Antibody substitutions at the strands and loops of a Dyadobacter sorting domain

The surface this antibody covers is a patch of β-strands and neighbouring loops, where exposed leucines and a methionine lie among polar and positively charged side chains. It belongs to the secretion system C-terminal sorting domain-containing protein of Dyadobacter sp. 50-39.

Target sequence: MAVVGIEEQETAAPATDLFVSPNPNSGQFEVSFYLNKGEAAVLSVLDMRGNAHFRQTLSGEGIHRQKISLSNIPSGTYLVQIKRESGSTSTRTIILK

The binder is an Fv, a pair of heavy-chain and light-chain variable domains.

Starting sequences: VH: EVQLQQSGTVLARPGASVKMSCEASGYTGTDYVFHWVKQRPGQGLEWIGAIFPQTGETSYIQKFKGKAKLTAVTSTTSVYMELSSLTNEDSAVYYCTLVDVDTRDSYWGQGTLVTVSA VL: EIVLTQSPVTLSVTPGDSVSLSCRASRDVRKYLHWFQQTSHESPRLLIKYASTRASGIPSRFSGSGSGTDFTLSINSVETEDFGMYFCQQTFASYATFGGGTKLEIK

Structure prediction before any mutation:
Amino acid sequence: MAVVGIEEQETAAPATDLFVSPNPNSGQFEVSFYLNKGEAAVLSVLDMRGNAHFRQTLSGEGIHRQKISLSNIPSGTYLVQIKRESGSTSTRTIILK
Amino acid sequence: EVQLQQSGTVLARPGASVKMSCEASGYTGTDYVFHWVKQRPGQGLEWIGAIFPQTGETSYIQKFKGKAKLTAVTSTTSVYMELSSLTNEDSAVYYCTLVDVDTRDSYWGQGTLVTVSA
Amino acid sequence: EIVLTQSPVTLSVTPGDSVSLSCRASRDVRKYLHWFQQTSHESPRLLIKYASTRASGIPSRFSGSGSGTDFTLSINSVETEDFGMYFCQQTFASYATFGGGTKLEIK
Repeated sequence: MAVVGIEEQETAAPATDLFVSPNPNSGQFEVSFYLNKGEAAVLSVLDMRGNAHFRQTLSGEGIHRQKISLSNIPSGTYLVQIKRESGSTSTRTIILK
Repeated sequence: EVQLQQSGTVLARPGASVKMSCEASGYTGTDYVFHWVKQRPGQGLEWIGAIFPQTGETSYIQKFKGKAKLTAVTSTTSVYMELSSLTNEDSAVYYCTLVDVDTRDSYWGQGTLVTVSA
Repeated sequence: EIVLTQSPVTLSVTPGDSVSLSCRASRDVRKYLHWFQQTSHESPRLLIKYASTRASGIPSRFSGSGSGTDFTLSINSVETEDFGMYFCQQTFASYATFGGGTKLEIK
């Protein structure tokens, strides 16, 4: 039988499934990701010293666009993670200036 | 039970390099980072740097940039530290620690003793 | 780099005494200050996270306070297993640093 969804993944580049813009940034950025029906996830922003700077549980099918504002924290490398209830985790490095 | 198992004692000569390992078992969290810490005999703790095994991203305190190199096996909780251009000042116990960012609890390995002598 | 100065360097007490250990940061570290205990030849263990929150499994006789540059670890009624080294750590900067430590020893 034919494989479907070939052309429908025109932007679904689901290989990353997590997008952060702008990057680098000064603490103001937007995180975009998709949740499947019935799926919940935890969005977090971490630093390399083991501190969490943002954490929120999100649910609801569709594209989520979360605006995040971090202030008064040092420049450097931070990680944005989406942890899905399915167990999958998507991670993106961000650079704060 | 979370356990961090570090590789065994290293005897090395000045100028050599050494690579040591750390593996966490029993850890089921997803938001975590590994740190490496140096402790010379009878002295305090020195933070060396950190690695996110999820991405391979590293960070070091200035003193250890170029001295220490942290690596990880992607999709595992196995991390490594390589120390280069060894001198007597590098003789110490080296700890790895896993920091769970959700709880901020930390788990420590038993330490790896490195002795540098001519 | 951020320097953490711990005082006193050594504190001699009798079991049952209550004590306070000081950690002073050279710069504002907010509440990103943690306390560790190292007894005998063992690995350090976390006692207090984010200045004032006890880590899992830590007895209530341990408490922490402070923010910014001045931090205190308090041990209410010291027990024999409490003797050893205590280190503070800041994690605010793009790197972490430890204080020089306070040795808690039996009088």

Numbering is sequential along each chain, not by an antibody scheme. At the start, the heavy-chain binding loops (CDRs) cover target Leu46, Met48 and Leu79 and reach target Arg55 and Lys83. Both chains meet the target loop from Arg49 to Asn51.

Each candidate is made from, and compared with, the parent sequence, meaning the best design so far. All structures and outcomes here are computed predictions, not laboratory measurements.

Candidate 1. Combining heavy-chain Thr30→Asn with light-chain Tyr32→Val and Phe92→Ala is predicted to be very detrimental to binding, relative to the parent sequence. Heavy-chain Thr30 hydrogen-bonds to target Gln81 and Lys83, light-chain Tyr32 rests on target Asn51, and light-chain Phe92 grazes the surface. Afterwards the antibody sits differently, with the valine on target Asp17 and Tyr34 and the other two new residues lacking steady partners. Losing two aromatic rings may undermine the original fit, but no single substitution can be blamed.

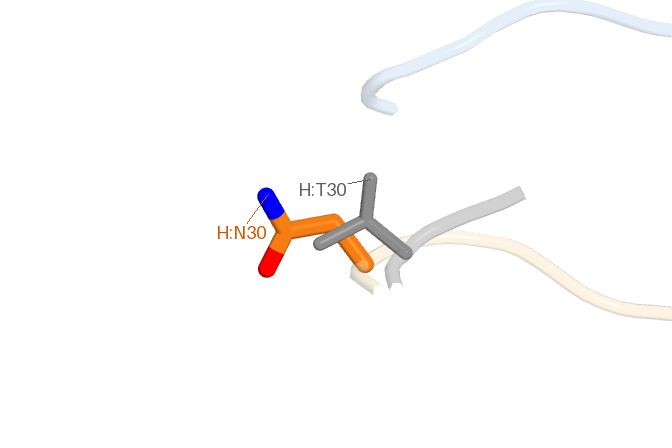
Heavy-chain Thr30→Asn, with the old side chain gray and the new one orange; target residues, blue in other close-ups, are too distant to be drawn. In every panel, a dashed line is a polar contact in that particular model; the text follows the consensus of the predictions, so the two can differ.

Candidate 2. If heavy-chain Val101→Ile and Asp102→Arg are made together with light-chain Tyr95→Gln, predicted binding is severely compromised. In CDR-H3, Val101 lies against target Leu46 and Gly50 to Ala52, while Asp102 forms salt bridges with target Arg55 and Lys83. Light-chain Tyr95 only brushes target Arg49. The candidate cannot be placed reliably, so its contacts are unknown, though repulsion between the new arginine and those positive target residues is plausible.

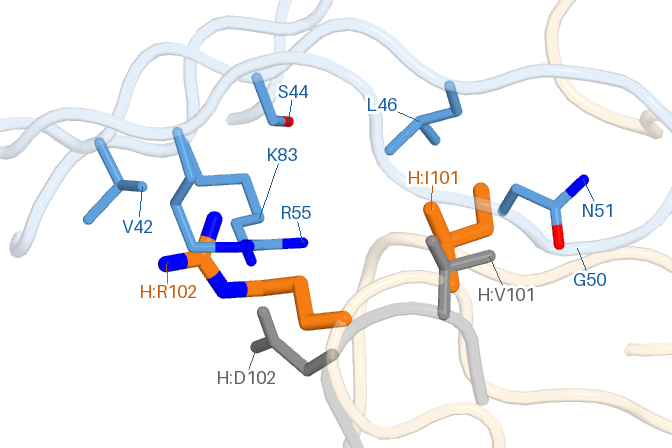
Heavy-chain Val101→Ile and Asp102→Arg, overlaid on the parent pose beside target Leu46, Arg55 and Lys83.

Candidate 3. Should heavy-chain Arg104→Trp and light-chain Tyr32→Ser and Thr91→Ser be adopted, the target is expected to be held far more weakly. Heavy-chain Arg104 hydrogen-bonds to the backbone of target Arg49 and Gly50, and tryptophan keeps only the bond to Arg49. The serines give up the tyrosine's packing and the threonine's side-chain hydrogen bond, both at target Asn51. A looser grip on this loop may be responsible, even though light-chain Tyr50 gains a bond to that asparagine.

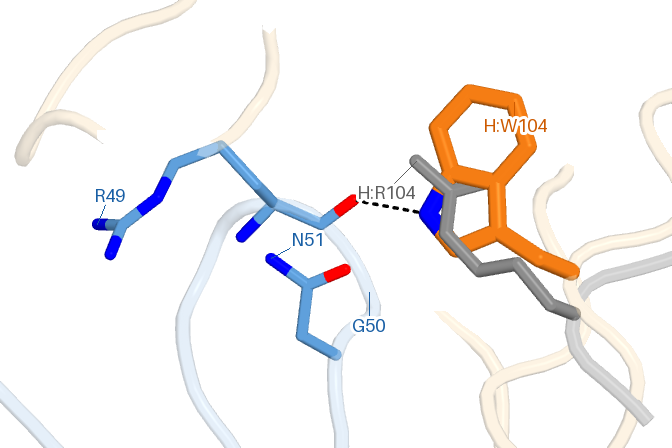
Heavy-chain Arg104→Trp with target Arg49, Gly50 and Asn51.

Candidate 4. Following light-chain Arg30→Leu, the modelled complex is less stable. This CDR-L1 arginine lies against target Asn72 and hydrogen-bonds to its backbone. Leucine, shorter and without a side-chain donor, finds no lasting contact, which suggests that this edge of the interface suits a long polar residue.

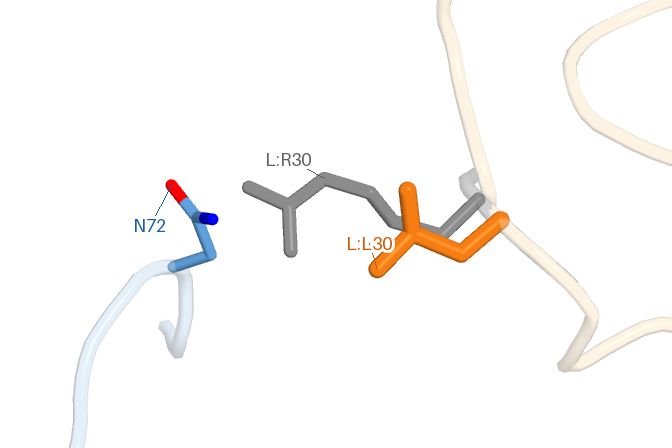
Light-chain Arg30→Leu with target Asn72.

Candidate 5. Introducing heavy-chain Val33→Trp is predicted to lower binding sharply. The CDR-H1 valine touches target Met48, whereas the tryptophan candidate has no dependable placement. The fused rings may be too bulky for the available space.

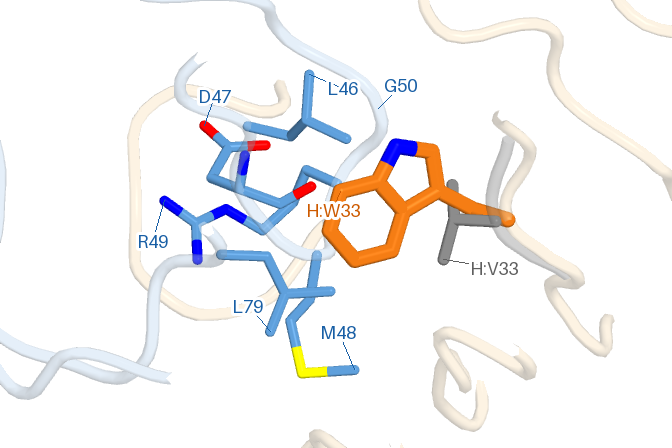
Heavy-chain Val33→Trp, overlaid on the parent pose beside target Leu46, Met48 and Leu79.

Candidate 6. Calculations indicate that heavy-chain Phe52→Tyr with Thr58→Tyr strongly disfavors complex formation. In CDR-H2, Phe52 covers target Leu46, Asp47, Met48 and Leu79. Its replacement hydrogen-bonds to the Asp47 backbone but leaves Leu46. The antibody shifts, and heavy-chain Val33 and His35 lose their contacts with target Met48. Heavy-chain position 58 only skims that methionine before and after, and the two substitutions' effects cannot be separated.

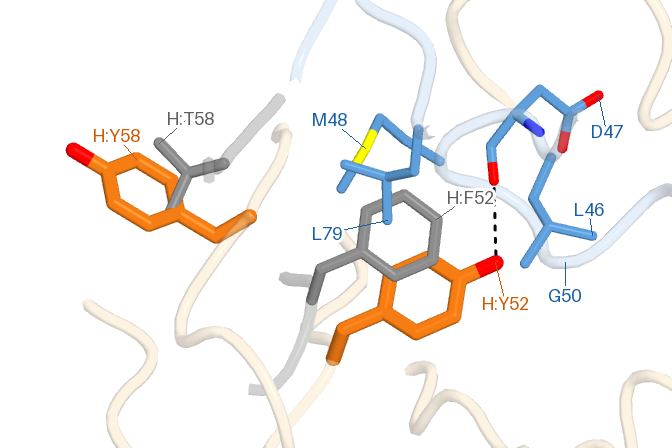
Heavy-chain Phe52→Tyr and Thr58→Tyr with target Leu46, Asp47, Met48 and Leu79.

Candidate 7. Heavy-chain Phe52→Asn is predicted to be highly detrimental to binding, relative to the parent sequence. Of the ring's partners, asparagine retains only target Met48, and heavy-chain Ala50 and Ser59 lose contact with that residue. New hydrogen bonds elsewhere apparently cannot replace an aromatic ring over the target's leucines. The starting design remains the parent sequence.

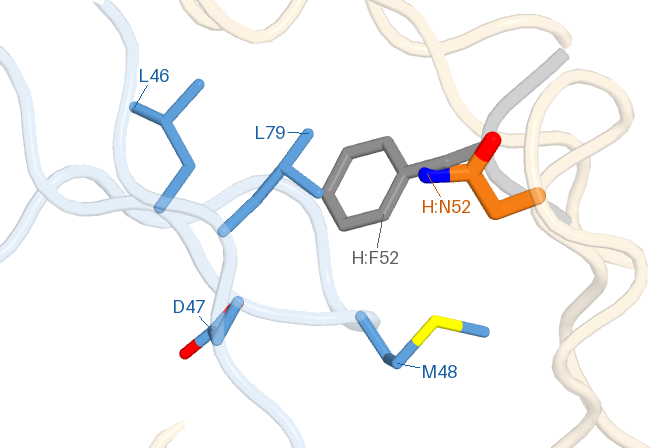
Heavy-chain Phe52→Asn with target Leu46, Asp47, Met48 and Leu79.

Candidate 8. If heavy-chain Asp102→Glu and light-chain Ala93→Gly are made, predicted binding improves. Glutamate keeps the negative charge and the salt bridge to target Arg55, and now also lies along that arginine, although the bridge to target Lys83 is absent. Glycine preserves the CDR-L3 backbone bond to target Arg49, and light-chain Thr91 adds another. Longer reach, a more adaptable backbone or both could explain the gain. Both substitutions enter the parent sequence.

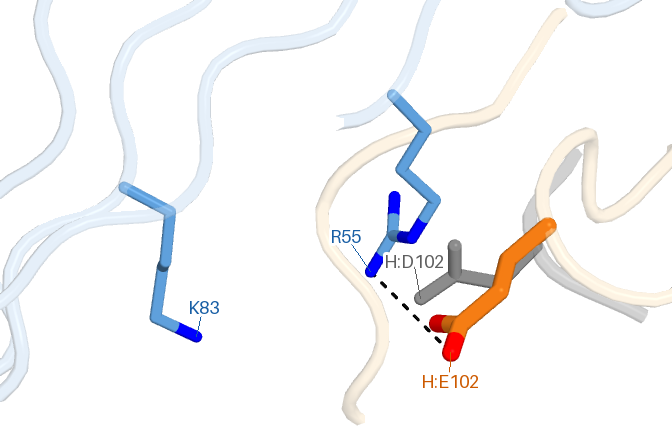
Heavy-chain Asp102→Glu with target Arg55 and Lys83.

Candidate 9. Should heavy-chain Val33→Phe be adopted, the target is expected to be held more tightly. Where valine reaches only target Met48, phenylalanine also covers Leu46, Asp47, Gly50 and Leu79. A single nonpolar ring seems to fill space that valine leaves empty, without the bulk of tryptophan. The substitution is carried forward.

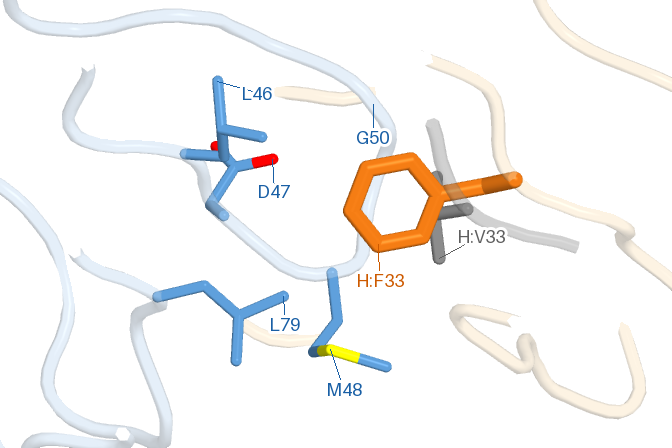
Heavy-chain Val33→Phe with target Leu46, Asp47, Met48, Gly50 and Leu79.

Candidate 10. Following heavy-chain Val101→Leu and light-chain Phe92→Val, the modelled complex is much less stable. In the parent sequence, heavy-chain Val101 meets target Gly50 and Ala52, while light-chain Phe92 rests on target Pro74 and bonds through its backbone to target Arg49. The antibody shifts, leaving the replacements near target Thr16 and Asp17, and heavy-chain Asp31 loses its salt bridges. Both positions stay hydrophobic, so shape is the likelier difficulty.

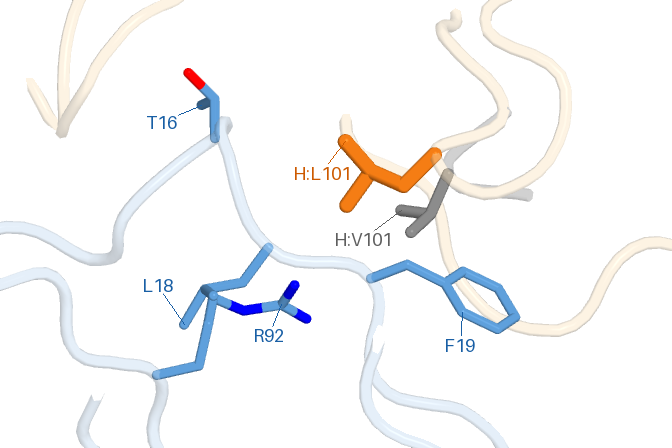
Heavy-chain Val101→Leu, with the parent overlaid on the candidate's pose beside target Thr16, Leu18, Phe19 and Arg92.

Candidate 11. Introducing heavy-chain Asp31→Asn is predicted to leave binding essentially intact. Salt bridges to target Arg55 and Lys83 give way to a hydrogen bond with target Gln81, and light-chain bonds to target Arg49 and Asn51 appear. The charge seems dispensable, perhaps because other polar contacts compensate. The parent sequence keeps aspartate.

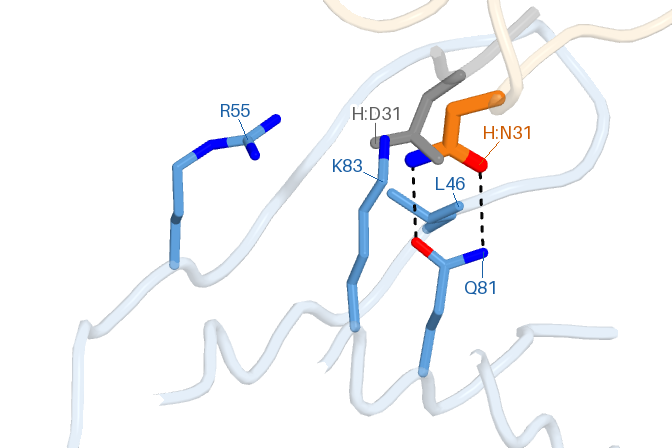
Heavy-chain Asp31→Asn with target Arg55, Gln81 and Lys83.

Candidate 12. Calculations indicate that heavy-chain Arg104→Asp with light-chain Phe92→Met is roughly neutral toward complex formation. Aspartate loses the arginine's hydrogen bonds to target Arg49 and Asn51, and methionine only grazes the phenylalanine's partners, target Arg49 and Pro74. New bonds from heavy-chain His35 and light-chain Tyr50 and Thr91 may offset these losses. Neither substitution is kept.

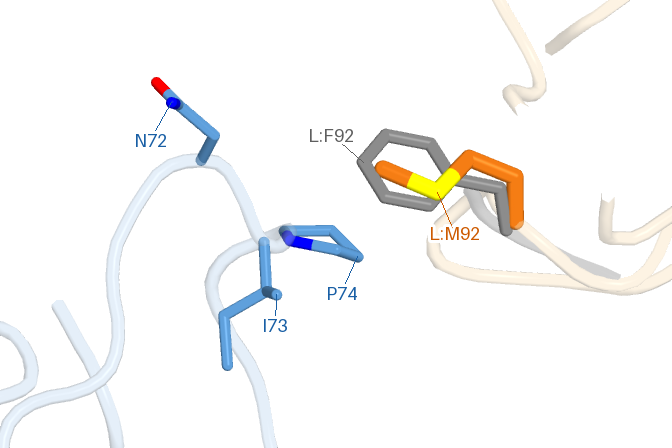
Light-chain Phe92→Met with target Asn72, Ile73 and Pro74.

Candidate 13. Heavy-chain Phe33→Asp with Ser59→Tyr is predicted to be very detrimental to binding, relative to the parent sequence. Both original residues touch target Met48, and the phenylalanine spans the nearby leucines. No trustworthy arrangement emerges for the candidate. Burying a charge against nonpolar groups is probably costly, though crowding by the tyrosine could also contribute.

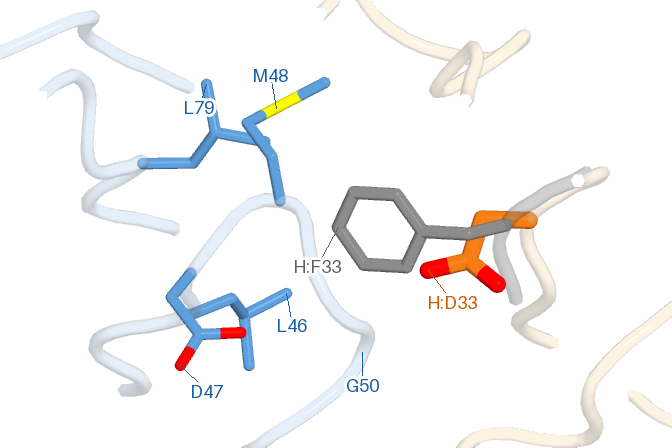
Heavy-chain Phe33→Asp, overlaid on the parent pose beside target Leu46, Met48 and Leu79.

Candidate 14. If heavy-chain Phe33→His is made, predicted binding is greatly compromised. The antibody adopts another pose, with histidine against target Phe19 instead of the patch around target Met48. Histidine is aromatic but smaller and more polar, so a ring alone appears insufficient. Phenylalanine stays.

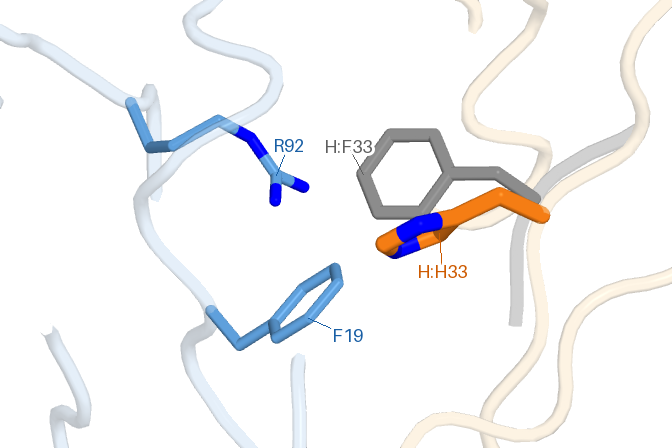
Heavy-chain Phe33→His, with the parent overlaid on the candidate's pose beside target Phe19 and Arg92.

Candidate 15. Should heavy-chain Phe52→Tyr, Thr55→Ile and Arg104→Gln be adopted, the target is expected to be held more tightly. Tyrosine keeps the ring's contact with target Leu79 and adds a hydrogen bond to target Gln81. Isoleucine, like threonine, rests on target Thr91. Glutamine exchanges the arginine's bonds to target Arg49 and Asn51 for one to the target Gly50 backbone. All three are kept, and none can claim the gain alone. The same tyrosine appears in candidate 6, so its value may depend on its company, which now includes heavy-chain Phe33 and an unchanged Thr58.

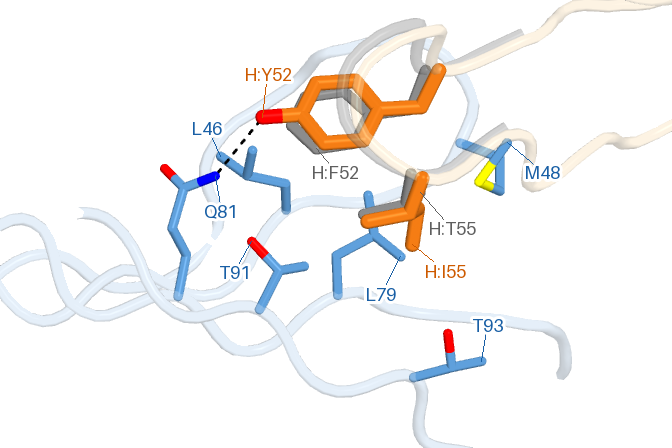
Heavy-chain Phe52→Tyr and Thr55→Ile with target Leu79, Gln81 and Thr91.

Candidate 15 is the best design overall, with a confidently modelled interface and far better predicted binding than the start. It carries heavy-chain Val33→Phe, Phe52→Tyr, Thr55→Ile, Asp102→Glu and Arg104→Gln, plus light-chain Ala93→Gly.

Final sequences: VH: EVQLQQSGTVLARPGASVKMSCEASGYTGTDYFFHWVKQRPGQGLEWIGAIYPQIGETSYIQKFKGKAKLTAVTSTTSVYMELSSLTNEDSAVYYCTLVDVETQDSYWGQGTLVTVSA VL: EIVLTQSPVTLSVTPGDSVSLSCRASRDVRKYLHWFQQTSHESPRLLIKYASTRASGIPSRFSGSGSGTDFTLSINSVETEDFGMYFCQQTFGSYATFGGGTKLEIK

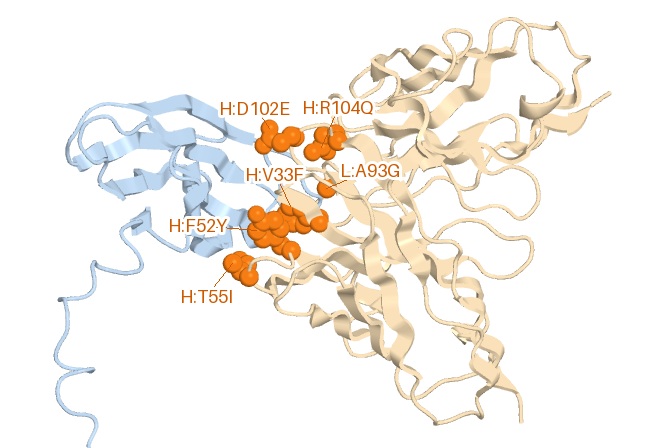
The whole final complex, with the target pale blue, the binder pale orange and side chains that differ from the start as orange spheres.

For this target, the predictions favor nonpolar cover over its Leu46, Met48 and Leu79. Phenylalanine at heavy-chain position 33 has the clearest support, alongside an aromatic ring at heavy-chain 52. Around that centre, the favored design places an acid at heavy-chain 102, finally paired with target Lys83, and an arginine at light-chain 30 that reaches the target backbone at Ser71 and Asn72. The backbone of light-chain residues 91 to 94 holds target Arg49, while light-chain Tyr32, Tyr50 and Thr91 surround target Asn51. Heavy-chain positions 31 and 104 appear to tolerate other polar side chains.

The predictions argue against tryptophan or histidine at heavy-chain 33, asparagine at heavy-chain 52 and leucine at light-chain 30. On weaker evidence, drawn only from combined substitutions, they also discourage an acid at heavy-chain 33, a positive charge at heavy-chain 102, larger side chains at heavy-chain 58, 59 and 101, and small ones at light-chain 32 and 92.